Designing a nanobody against the Flammeovirga Rho-binding antiterminator

Target, the Rho-binding antiterminator (possibly one domain of it): MSENKNYKPIACATYDQYEIWAMHGTLLHFQLKNREIEAKIKTLIVEEKVEYAVLDNTEKVRLDEIVEVKEVKI

Starting nanobody: QVQLQESGGGLVQAGGSLRLSCAASGSTVSEAMMTWYRQAPGKQREWVATMTRSGRTYYASSVEGRFTLSRDNAKNTVYLQMNSLKPEDTAVYYCNLFRRGASYWGQGTQVTVSS

The target site combines helical residues Cys12, Tyr15, Asp16, Glu19, Ile20, Ala22, Met23 and His24 with strand residues Lys42, Thr43 and Leu44. Numbering runs sequentially along each chain, not by an antibody scheme. All structures and binding effects are computed, and none has been tested experimentally. Each mutant is made from and compared with the parent, the best design so far.

1. Is binder arginine 53 to lysine an improvement or a regression? Arg53 lies in CDR2, with unknown contacts because the starting nanobody cannot be placed reliably on the target. Result: Neither; predicted binding is on par, and the parent stays. Exchanging one positive side chain for another leaves the placement uncertain.

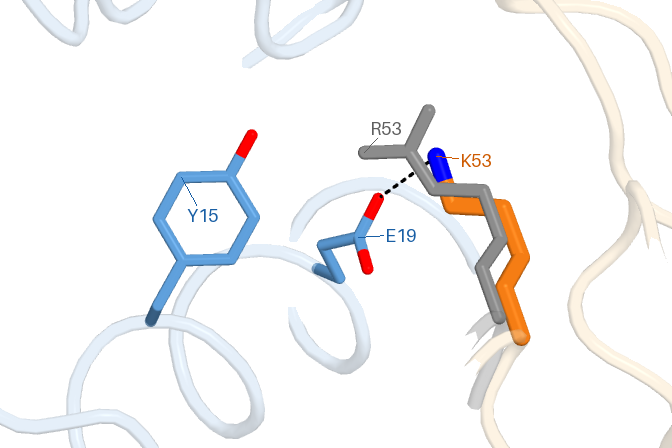
Arginine 53 to lysine near target Tyr15 and Glu19, with the old side chain gray, the new one orange and target residues blue. Throughout, dashed lines are the polar contacts of just the one model drawn; the text follows the consensus of the predictions, so the two can differ.

2. With arginine 100 to serine and serine 103 to histidine, does the binder hold on any differently? Neither CDR3 position has defined contacts in the parent. Result: Yes, it is predicted to hold far better, and this mutant becomes the parent. His103 rests against target Met23 and hydrogen bonds to its backbone, while Ser100 grazes target Thr43. Histidine may supply an anchor and serine may relieve crowding, but their effects cannot be separated.

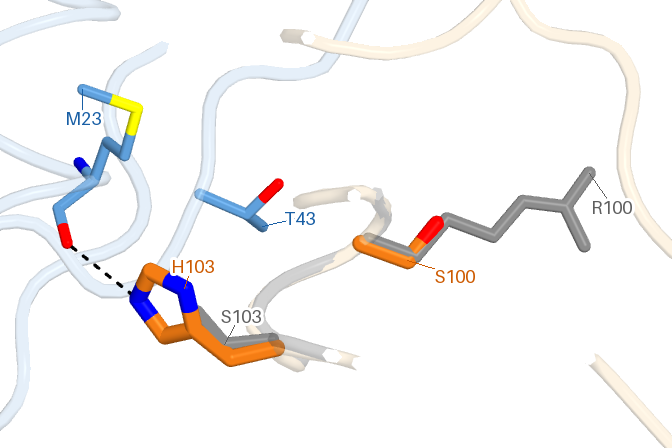
Arginine 100 to serine and serine 103 to histidine, with target Met23 and Thr43.

3. Binder serine 100 to arginine and histidine 103 to asparagine: keep or toss? Ser100 brushes target Thr43, and His103 holds target Met23. Result: Toss; predicted binding is far worse. No reliable pose remains, suggesting that at least one of the replaced residues helps seat the nanobody.

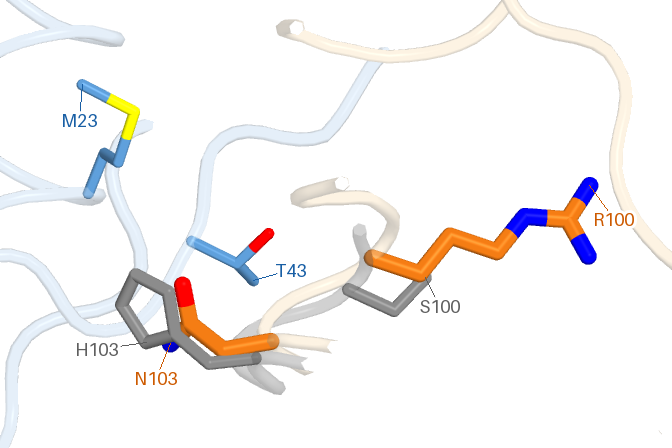
Serine 100 to arginine and histidine 103 to asparagine, with target Met23 and Thr43.

4. How do phenylalanine 98 to tryptophan and glycine 101 to arginine affect the binder? In CDR3, Phe98 lies against target Ala22 and Met23, and Gly101 skims target Lys42 and Thr43. Result: The mutant is expected to fall far short of the parent. Its placement is uncertain. Either larger residue could crowd the interface, and target Lys42 might repel the arginine.

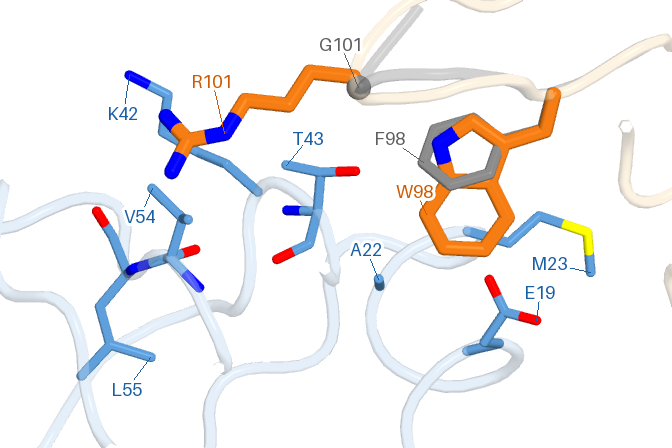
Phenylalanine 98 to tryptophan and glycine 101 to arginine, overlaid on the parent's pose near target Ala22, Met23, Lys42 and Thr43.

5. Are binder arginine 53 to leucine and histidine 103 to serine a step forward or back? Arg53 forms a salt bridge with target Glu19, and His103 bonds to the backbone of target Met23. Result: A large predicted step back. The mutant has no dependable pose, perhaps because leucine cannot pair with a charge and serine lacks histidine's reach.

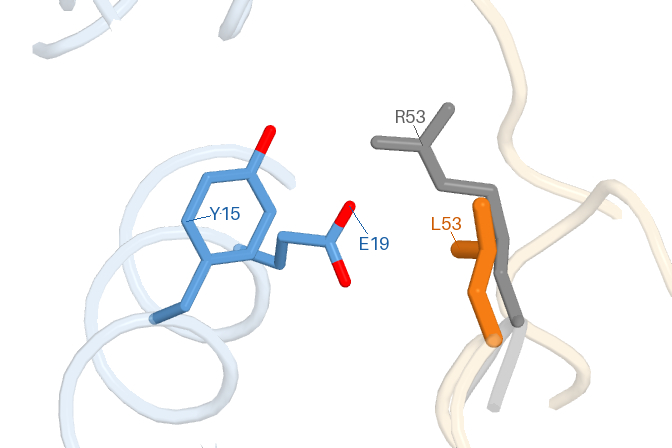
Arginine 53 to leucine, with target Tyr15 and Glu19.

6. Do threonine 35 to tryptophan and arginine 56 to valine change the binder's grip? Thr35 in CDR1 just reaches target Met23, and Arg56 in CDR2 makes a salt bridge with target Asp16. Result: Yes, the modeled grip is far weaker. No clear binding arrangement emerges. Tryptophan may be too bulky here, the lost charge may matter, or both.

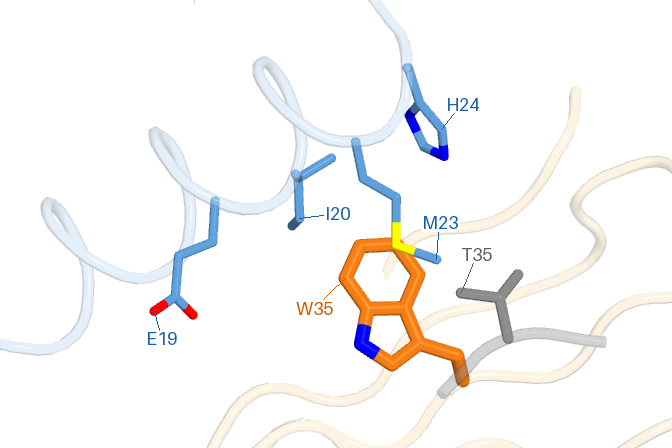
Threonine 35 to tryptophan, with target Glu19, Ile20, Met23 and His24.

7. Binder tyrosine 58 to isoleucine: keep or toss? Tyr58 in CDR2 hydrogen bonds to target Asp16 and leans on both Asp16 and Ile20. Result: Toss; computed binding worsens. Ile58 still meets target Ile20 but loses Asp16, so hydrophobic contact alone seems a poor substitute for tyrosine's ring and hydroxyl.

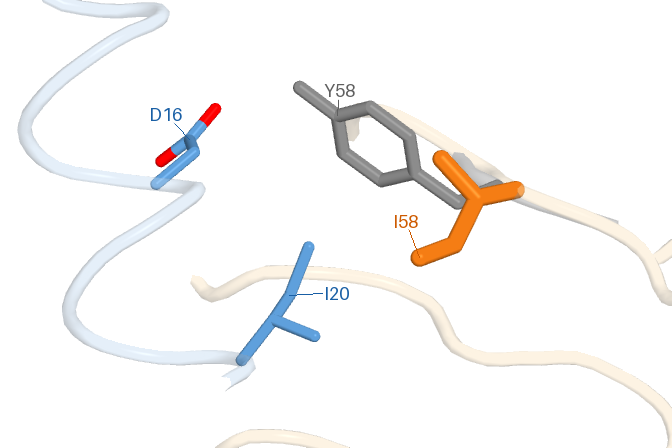
Tyrosine 58 to isoleucine, with target Asp16 and Ile20.

8. How does a binder with arginine 56 to lysine and phenylalanine 98 to isoleucine compare with the parent? Arg56 pairs with target Asp16, and Phe98 covers target Ala22 and Met23. Result: It is predicted to do far worse. It cannot be placed with confidence, although charge and hydrophobic character are preserved. Side-chain shape probably matters at one or both positions.

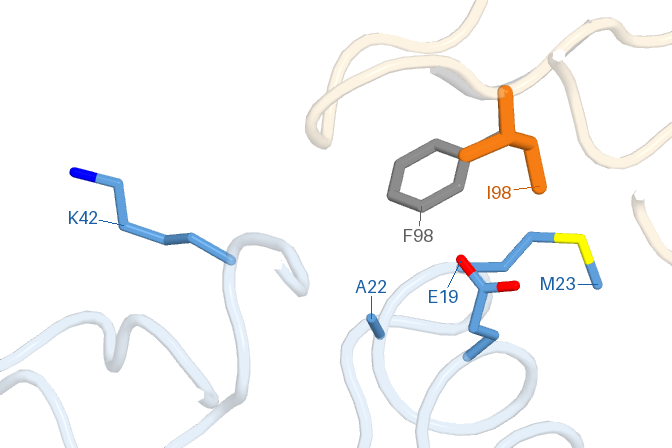
Phenylalanine 98 to isoleucine, overlaid on the parent's pose near target Glu19, Ala22, Met23 and Lys42.

9. Are binder tyrosine 58 to glutamate and phenylalanine 98 to methionine an improvement or a regression? Tyr58 contacts target Asp16 and Ile20, and Phe98 contacts target Ala22 and Met23. Result: A large predicted regression. The pose becomes uncertain. Glutamate may be repelled by target Asp16, and losing two aromatic rings could loosen the fit.

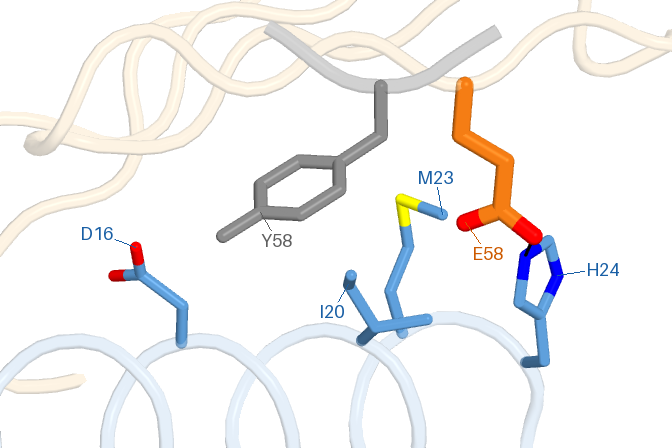
Tyrosine 58 to glutamate, with target Asp16, Ile20, Met23 and His24.

10. With threonine 35 to alanine and threonine 52 to valine, does the binder hold on differently? Thr35 grazes target Met23, and Thr52 in CDR2 sits against target Asp16. Result: Yes, it is predicted to hold better, and both replacements enter the parent. The new residues keep the same partners, so the contacts do not explain the gain. Shedding two hydroxyls might make this surface easier to bury.

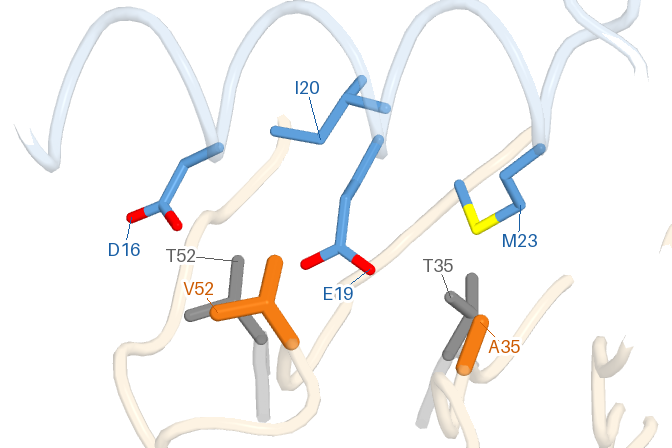
Threonine 35 to alanine and threonine 52 to valine, with target Asp16, Glu19, Ile20 and Met23.

11. Binder alanine 35 to isoleucine and tyrosine 58 to leucine: keep or toss? Ala35 lightly touches target Met23, while Tyr58 bonds to target Asp16 and meets Ile20. Result: Toss; predicted binding drops sharply. Ile35 and the binder's framework Trp47 now press on target Met23, but Leu58 retains only target Ile20. Losing Asp16 probably hurts, and bulk at position 35 may add to the cost.

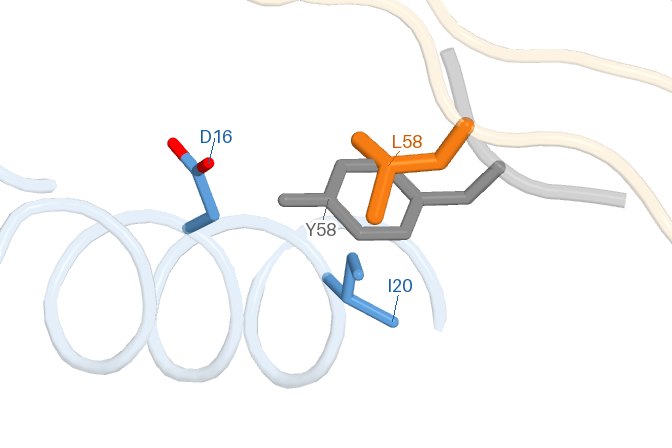
Tyrosine 58 to leucine, with target Asp16 and Ile20.

12. How does methionine 33 to isoleucine affect the binder? Met33 in CDR1 lies across target Glu19, Ile20 and Met23. Result: The mutant is expected to outperform the parent and takes its place. Ile33 keeps target Glu19 and Met23 but gives up Ile20. Binder Val52 and Arg53 now pack against target Glu19, and Arg53 adds a backbone hydrogen bond to it. The shorter, branched side chain may let CDR2 settle closer.

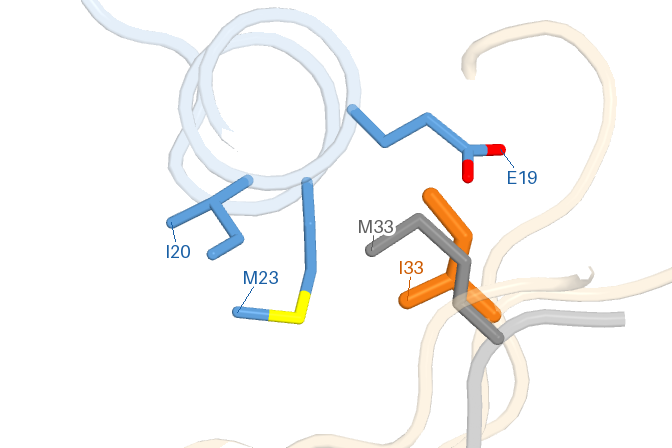
Methionine 33 to isoleucine, with target Glu19, Ile20 and Met23.

13. Are binder threonine 50 to methionine and arginine 56 to tyrosine a gain or a loss? Thr50 in CDR2 rests on target Met23, while Arg56 lies against target Cys12 and Asp16, forming a salt bridge with the latter. Result: A large loss in predicted binding. Met50 spreads over target Ile20, Met23 and His24, but Tyr56 scarcely reaches Asp16, and binder Arg53 stops packing against target Glu19. The missing salt bridge, a shift forced by methionine, or both may be responsible.

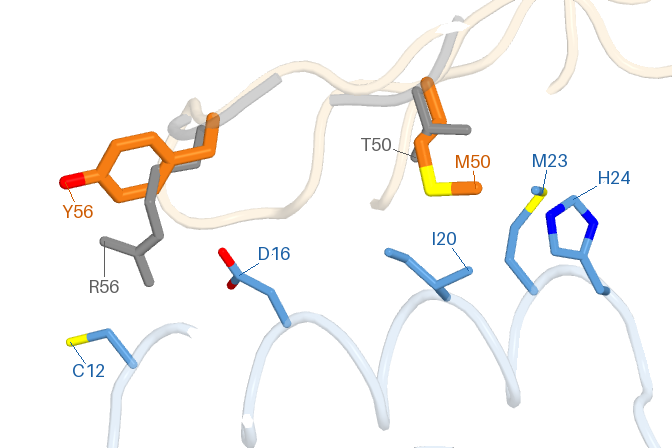
Threonine 50 to methionine and arginine 56 to tyrosine, with target Cys12, Asp16, Ile20, Met23 and His24.

14. Does arginine 53 to phenylalanine alter the binder's hold? Arg53 engages target Glu19 through packing, a salt bridge and a backbone hydrogen bond, and also bonds to the backbone of target Leu44. Result: Yes, the modeled hold weakens. Phe53 keeps only the backbone bond to Glu19. Binder Val52 gains contact with target Ile20, apparently too little to offset arginine's lost interactions.

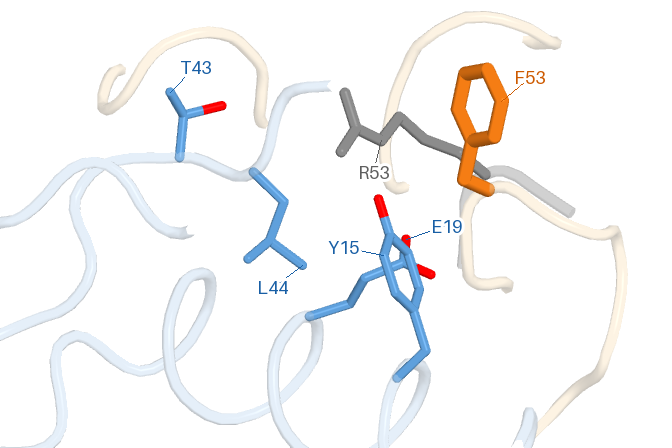
Arginine 53 to phenylalanine, with target Tyr15, Glu19, Thr43 and Leu44.

15. Binder tyrosine 58 to tryptophan: keep or toss? Tyr58 hydrogen bonds to target Asp16 and rests against it and Ile20. Result: Toss; predicted binding worsens. Trp58 meets only target Ile20. Binder Thr50 and Val52 also reach Ile20, and Arg53 bonds to target Tyr15, but losing Asp16 likely outweighs these additions.

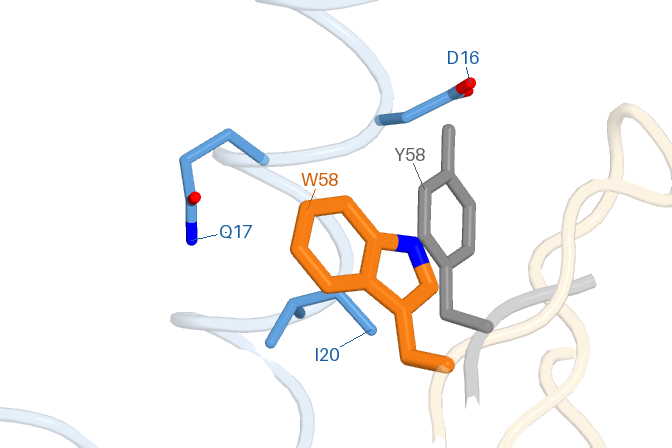
Tyrosine 58 to tryptophan, with target Asp16, Gln17 and Ile20.

16. How do threonine 50 to isoleucine and serine 100 to glutamate affect the binder? Thr50 contacts target Met23, and Ser100 skims target Lys42 and Thr43. Result: The mutant is expected to roughly match the parent, which stays. Ile50 adds contact with target Ile20, while Glu100 remains peripheral and forms no salt bridge with Lys42. Both replacements may be tolerated, or their effects may cancel.

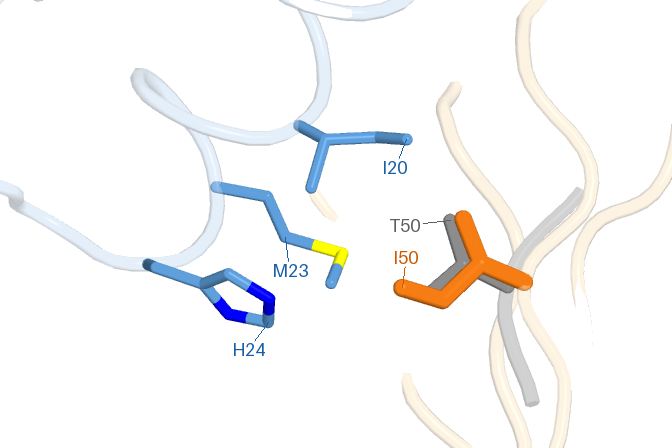
Threonine 50 to isoleucine, with target Ile20, Met23 and His24.

The best design overall is mutant 12: QVQLQESGGGLVQAGGSLRLSCAASGSTVSEAIMAWYRQAPGKQREWVATMVRSGRTYYASSVEGRFTLSRDNAKNTVYLQMNSLKPEDTAVYYCNLFRSGAHYWGQGTQVTVSS

It carries methionine 33 to isoleucine, threonine 35 to alanine, threonine 52 to valine, arginine 100 to serine and serine 103 to histidine. It is predicted to bind far better than the starting nanobody, with a confidently modeled interface.

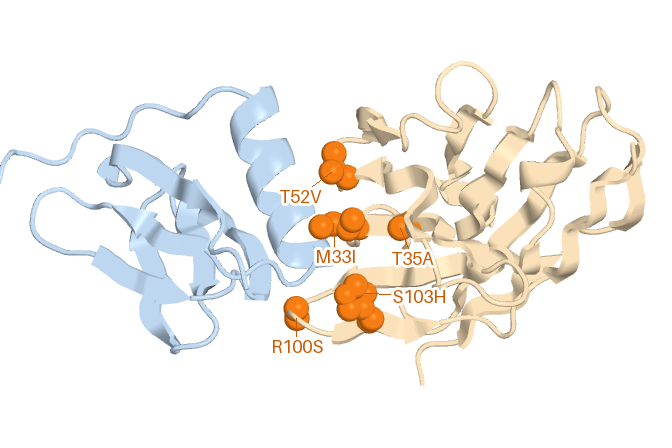
The final complex, with the target pale blue, the binder pale orange and side chains that differ from the start as orange spheres.

What does this target want from a binder? The predictions favor polar CDR2 partners for its acidic helix: Arg53 for target Glu19, and Arg56 and Tyr58 for target Asp16. Around target Met23, they favor a compact hydrophobic Ile33, threonine or perhaps isoleucine at 50, and the rings of Phe98 and His103. Binder Gly101 adds a backbone hydrogen bond with target Lys42, and Trp47 covers target His24. Small, nonpolar Ala35 and Val52 are favored as a pair, as are Ser100 and His103.

The clearest things to avoid are replacing Tyr58 with residues that lose target Asp16 and trading Arg53 for a hydrophobic side chain. Combined replacements also argue, less directly, against bulk at binder positions 35 or 101, arginine at 100, and losing Arg56, Phe98 or His103. In these models, extra hydrophobic contact does not make up for lost polar bonds to the target's Asp16 and Glu19.